An asparagine stands among the nonpolar side chains of a helix in the target, a YfiR family protein from Betaproteobacteria, and gives this largely oily site a polar center.

The target's sequence was: MVSFRSSLSRKACAIALLALYLAGAPATASAQPRASEPALKAAIIVNMLMFVDWPQYPGLISNQLRICYLDSSPVAEALNEANGKSIRNKTVQVQKKSIDTLRSCNAIYLSSADQPLLPEVLALVRDQPVLLVSDSPAYLQQGTMLNLDVAAGRIVFDFDLRAARQAKLQVSSKALRLARRIIE

The starting binder's sequence was: DDEFEEAFEFFKGFRKTVPSEKSKRAFEDLLSQLRELKKSGASIEDVFGFGFKFFLDFADEEFEEARRQ

Computed backbone of the complex, before any changes:
């Protein structure tokens, strides 16, 4: 009687080698440092300035693009990295201000901590060509123009074009196309 | 021209906001693509639009990688 010694051992070896081959596949998870959310928000804010045209206005310095902020915040600190950059032949200047010294600004960044001051800021810049920027949902439709948000793990922005036009700011359609929402 | 070189130096100045090796490579590809846009005759506004879109897409990529880990 010839034994039923099939080639099962060869098939079992092939299955085991295949399983070892699949189990040995390296998971290449790399722990990489990431750009901080404040740094990305600051970069987006400064990029937006490339698309804004300020009219001639007596309170604005012609060779400067001045970004003002009130409260110290991670985004405001990240904006300081833009100091000295050239935008359309203007030198960027980022300056901390108080409500008493808030003048000669091309843009004002407002953090969530500044929300109680929004009415005073609006009164101070009324009818002036000042871009009001925020990254808090609390500012939506309250008079700020560029409003950054984090939605579904993404940085997005809304733009109040109606408010910007009332301030005599011209804004390029190339930037507006990238907005999540435009208020017209 | 001077407007393009200003735009190029502006975007180049954000190199330090891109910390990972993968992100640095994507950023260098951006800078190379800006030069190709100039060669193709794209307007300065189109060059700026391309760079702005990079930062929005870059933020999306950073957040997606964090979610996977």

That asparagine, the target's Asn47, lay against Phe10 from the binder's first helix and Phe52 from its third. At the margins, the binder met the target's Lys85 to Asn89 stretch, a strand carrying Arg154 and Ile155, and Lys174. All structures and outcomes described here came from calculation, and no predicted gain or loss in binding was checked by experiment.

The first round introduced F11M/P19T/F63Y. The binder's Phe11 had grazed the target's Asn47, Pro19 had rested on Pro33, Arg34 and Ala35, and Phe63 on Gly153, Arg154 and Ile155. The calculation strongly disfavored the variant. No reliable placement emerged, so the loss could not be traced to any one change.

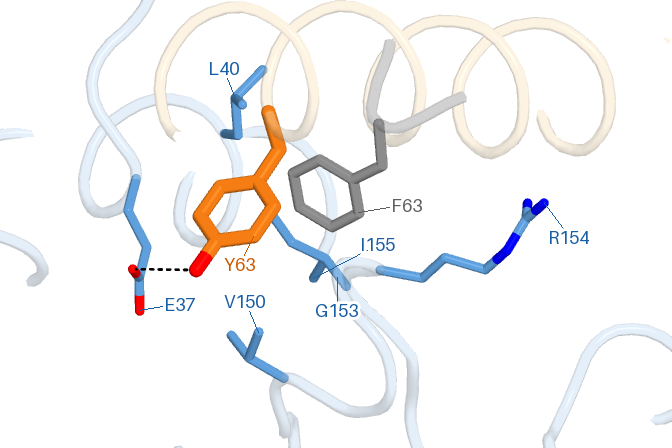
F63Y near the target's Gly153, Arg154 and Ile155, with the old side chain gray, the new one orange and target residues blue. In every panel, a dashed line is a polar contact in that particular model; the text follows the consensus of the predictions, so the two can differ.

The second round applied F14Q/T17K/G51S to the starting design. In the binder, Phe14 had lain against the target's Ala43, Val46 and Lys85, while Thr17 just reached Ala35 and Gly51 just reached Asn47. This set was also heavily disfavored. Its position on the target was uncertain, leaving no contacts to explain the result.

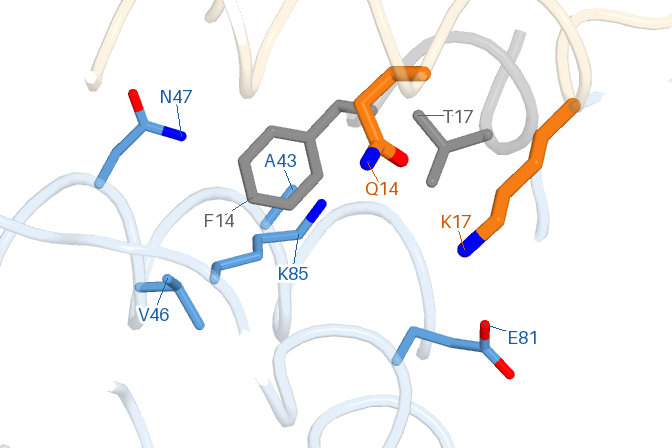
F14Q and T17K, laid onto the earlier design's pose, near the target's Ala43, Val46 and Lys85.

Next came E6Q/F14E/G49V. The binder's Glu6 had contacted the target's Arg88 and hydrogen-bonded to Ser86 and the Asn89 backbone, Phe14 lay on Ala43, Val46 and Lys85, and Gly49 skimmed Phe51. The calculation favored the combination, which became the best design so far. In a shifted pose, Gln6 bonded to the target's Asn89 side chain and the backbone of Arg88 and Asn89, Val49 packed on Phe51 and Lys174, and Glu14 made only light contact. The binder's Pro19 slipped off Pro33 and Arg34. An amide able to donate hydrogen bonds and a side chain filling the space above glycine may both have helped, but neither was tested alone.

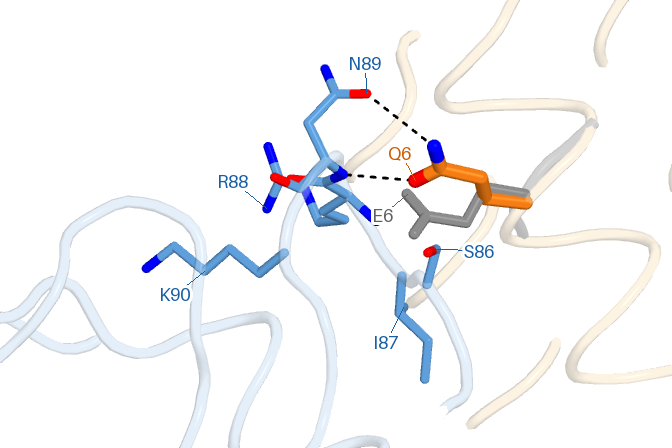
E6Q beside the target's Ser86, Arg88 and Asn89, with the old binder laid onto the new pose.

Round four added L30Y/F50W/A66Q to this design, at three binder positions lacking steady contact with the target. The result was disfavored. Gln66 formed a hydrogen bond to the backbone of the target's Ala35, while Tyr30 and Trp50 stayed clear of the interface. The larger rings may have disturbed the binder's own packing.

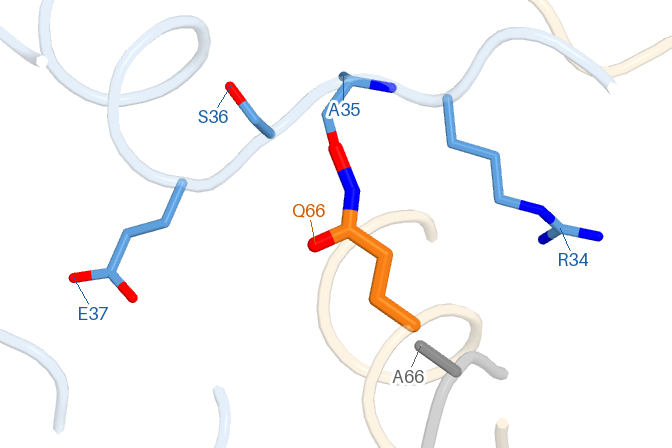
A66Q beside the target's Arg34 and Ala35.

S20A altered a binder loop serine that by then had no lasting target contact. The calculation disfavored it. Ala20 brushed the target's Pro33 and the pose moved. Serine's hydroxyl may have steadied the loop, though the contacts did not show this.

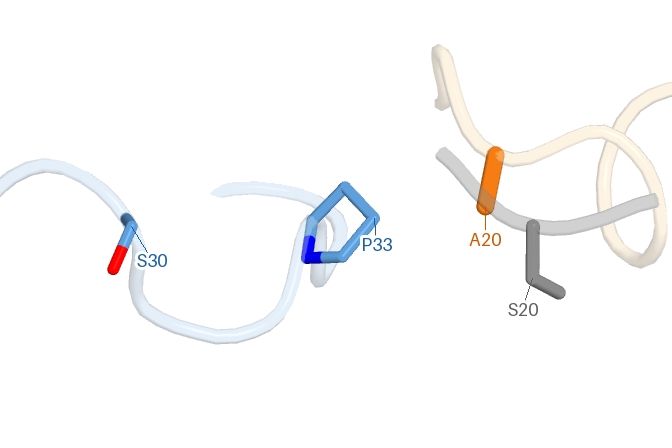
S20A near the target's Ser30 and Pro33.

In round six the changes were L30M/E45Q/D46Y. The binder's Leu30 lay away from the interface, Glu45 hydrogen-bonded to the target's Ser172 and touched Lys174, and Asp46 formed a salt bridge with that lysine. The variant was sharply disfavored, and no dependable pose was found. Removing both negative charges beside the lysine was a plausible cause, although Met30 could have contributed.

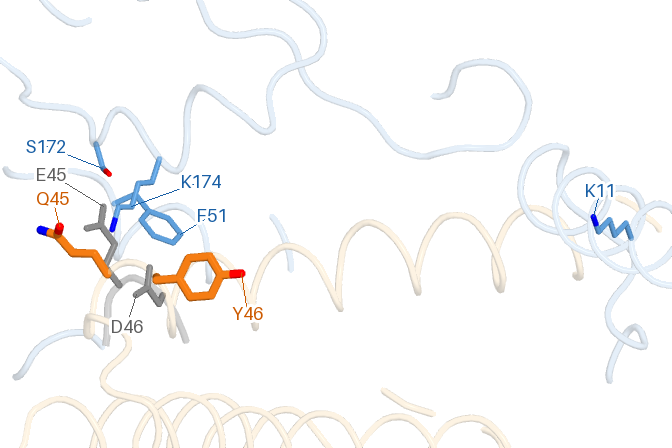
E45Q and D46Y near the target's Ser172 and Lys174.

F52Y added a hydroxyl to the binder ring enclosed by the target's Ile44, Asn47, Met48, Phe51, Phe157 and Leu178. The calculation disfavored this by a wide margin. Tyr52 kept the same neighbors, but the pose shifted and no hydrogen bond appeared. Burying a polar group without a partner is costly, which probably explained the result in so nonpolar a pocket.

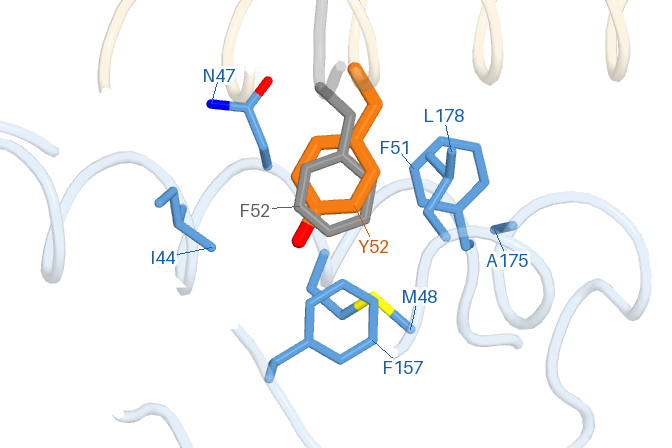
F52Y among the target's Ile44, Asn47, Met48, Phe51, Phe157 and Leu178.

Round eight tested F63H, where the binder's phenylalanine now packed on the target's Glu37, Val150, Gly153, Arg154 and Ile155. The calculation was essentially indifferent, and Phe63 was retained. With the pose altered, His63 hydrogen-bonded to Glu37 and the Gly153 backbone but left Val150 and Arg154. The polar gains apparently balanced the lost packing.

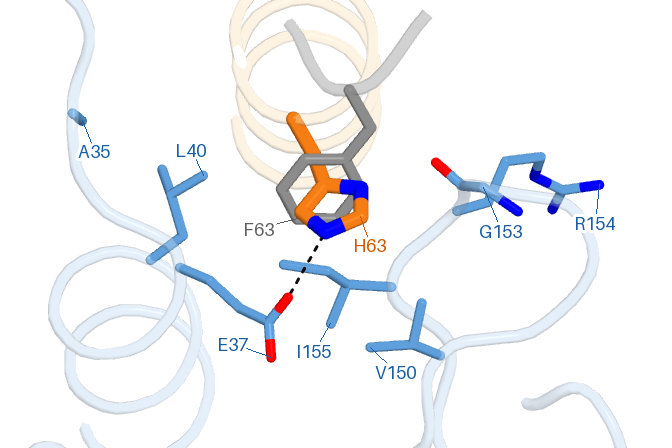
F63H beside the target's Glu37, Gly153 and Ile155.

D60N replaced a binder aspartate that lay against the target's Arg154, though its original salt bridge to that residue was by now absent. This change was strongly favored and was carried forward in the new best design so far. Asn60 packed on Arg154 and Ile155 and hydrogen-bonded to the Ile155 backbone. As the pose adjusted, the binder's Glu3 bonded to the target's Asn89, and Pro19 regained Pro33 and Arg34. Unlike a carboxylate, an amide can donate as well as accept hydrogen bonds, which likely suited the exposed backbone of this strand.

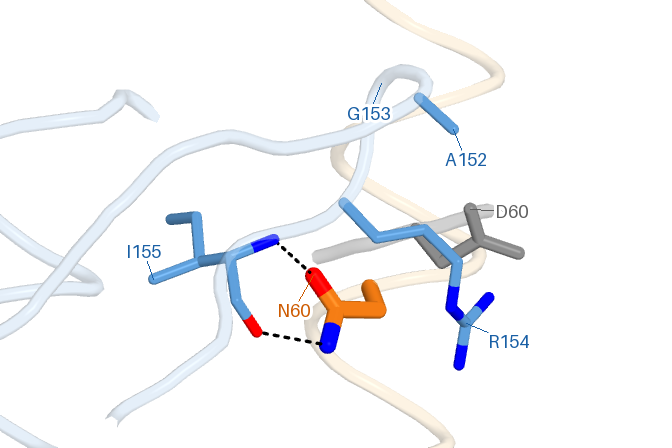
D60N against the target's Arg154 and Ile155.

The tenth round made P19K, exchanging the binder loop proline that sat on the target's Pro33 and Arg34. The calculation came out strongly against it. Lys19 scarcely reached either residue, and the binder moved, gaining some packing along its third helix while Glu3 and Gln6 lost contacts around the target's Ser86 to Asn89. Proline's rigidity may have held the loop in shape, and a positive charge near Arg34 may have been unwelcome.

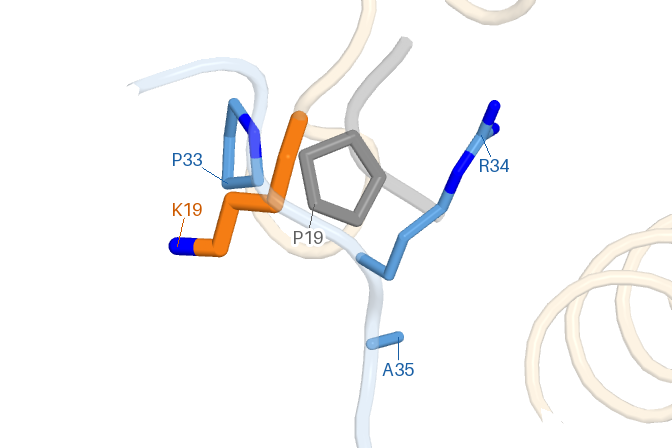
P19K beside the target's Pro33 and Arg34.

F10L followed, at the binder ring spanning the target's Val46, Asn47, Met50, Lys85 and Ile87. Leucine was disfavored by the calculation. It reached only Met50 and Ile87, and the binder's Glu3, Thr17 and Pro19 also lost contacts. The smaller side chain seemed unable to cover the patch.

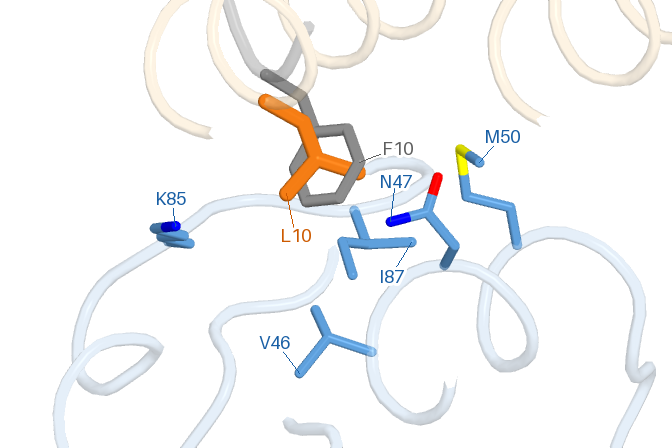
F10L among the target's Val46, Asn47, Met50, Lys85 and Ile87.

F10I placed a differently branched side chain at the same binder position, where phenylalanine bridged the target's helix and the Lys85 and Ile87 strand. It too was disfavored. Ile10 likewise kept only Met50 and Ile87, suggesting that the patch called for the breadth of a ring as well as hydrophobicity.

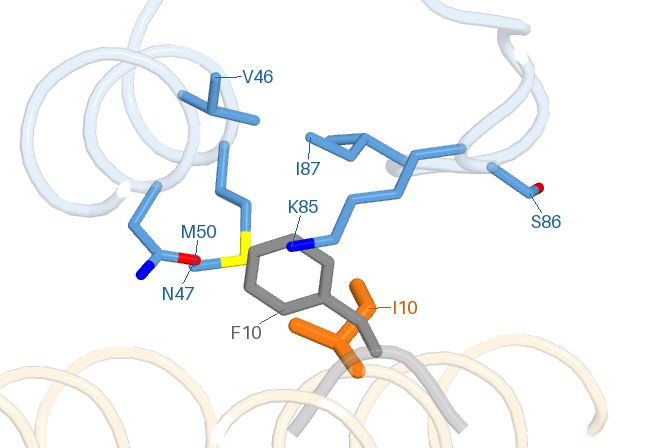
F10I near the target's Val46, Met50 and Ile87.

Round thirteen combined T17L/P19K/R25E. The binder's Thr17 had packed on the target's Ala39 and Leu40, Pro19 on Pro33 and Arg34, and Arg25 on no target residue consistently. The calculation disfavored the set, though less severely than P19K alone. Leu17 lay on Ala35 instead, Glu25 stayed off the interface, and the binder's Glu3 traded its bond to Asn89 for a salt bridge with Arg88. Lys19 did pack on Pro33 and Arg34 here, so lost packing at that position could not account for both lysine results.

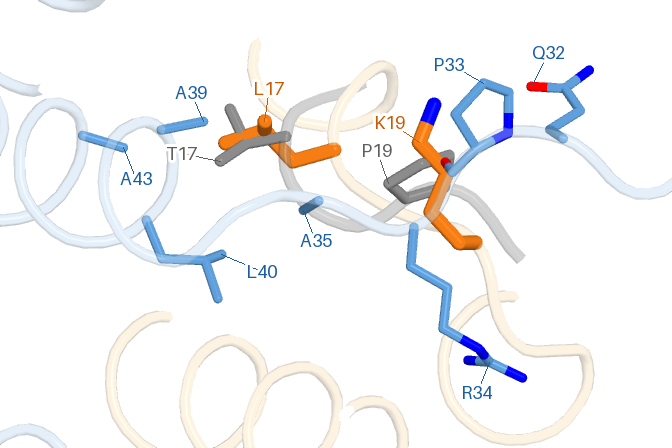
T17L and P19K near the target's Pro33, Arg34, Ala35, Ala39 and Leu40.

L56Y enlarged a binder leucine that touched the target's Ile44. It was neither favored nor disfavored to any clear degree, and leucine stayed. Tyr56 added contact with Phe157 and a hydrogen bond to the Ile155 backbone, while the binder's Phe52 lost Phe157. One ring may simply have taken over from the other.

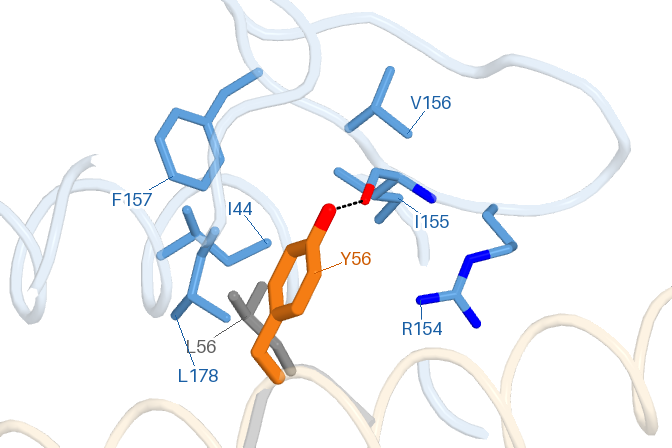
L56Y near the target's Ile44, Ile155 and Phe157.

A66S changed a binder alanine that only glanced the target's Arg34. The calculated outcome was about the same, and the change was not kept. Ser66 lightly touched Ala35, consistent with a peripheral position where a small side chain mattered little.

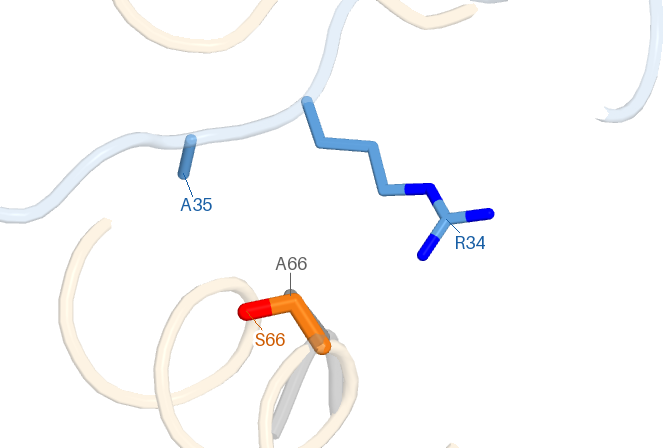
A66S near the target's Arg34 and Ala35.

The best design overall came from round nine and carried E6Q/F14E/G49V/D60N. The calculation favored it greatly over the start and gave a confident interface, in which the binder's Glu14 hydrogen-bonded to the target's Asn47 and Glu64 formed a salt bridge with Arg154.

Its sequence was: DDEFEQAFEFFKGERKTVPSEKSKRAFEDLLSQLRELKKSGASIEDVFVFGFKFFLDFANEEFEEARRQ

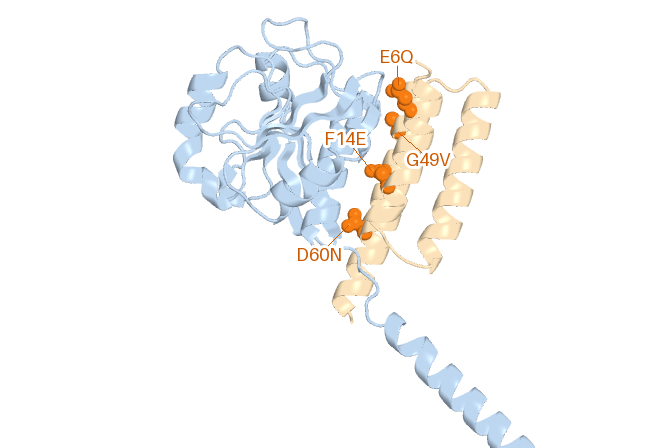
The final complex, with the target pale blue, the binder pale orange and side chains that differ from the start as orange spheres.

Taken together, the predictions favored a binder with phenylalanine at position 52, in the pocket lined by the target's Ile44, Met48, Phe51 and Phe157, and at position 10, across Val46, Met50 and Ile87. Around this core, they favored an amide at binder position 60 facing the target's Ile155 backbone, and proline and serine in the loop at 19 and 20. Gln6, Glu14 and Val49 were supported only as a group, and the case for binder acids at 45 and 46 beside the target's Lys174 rested on a combined change. Binder positions 56, 63 and 66 tolerated tyrosine, histidine and serine respectively, and the added hydrogen bonds at 56 and 63 brought no predicted gain. The changes to avoid, by these calculations, were a buried hydroxyl at 52, leucine or isoleucine at 10, lysine at 19 and alanine at 20.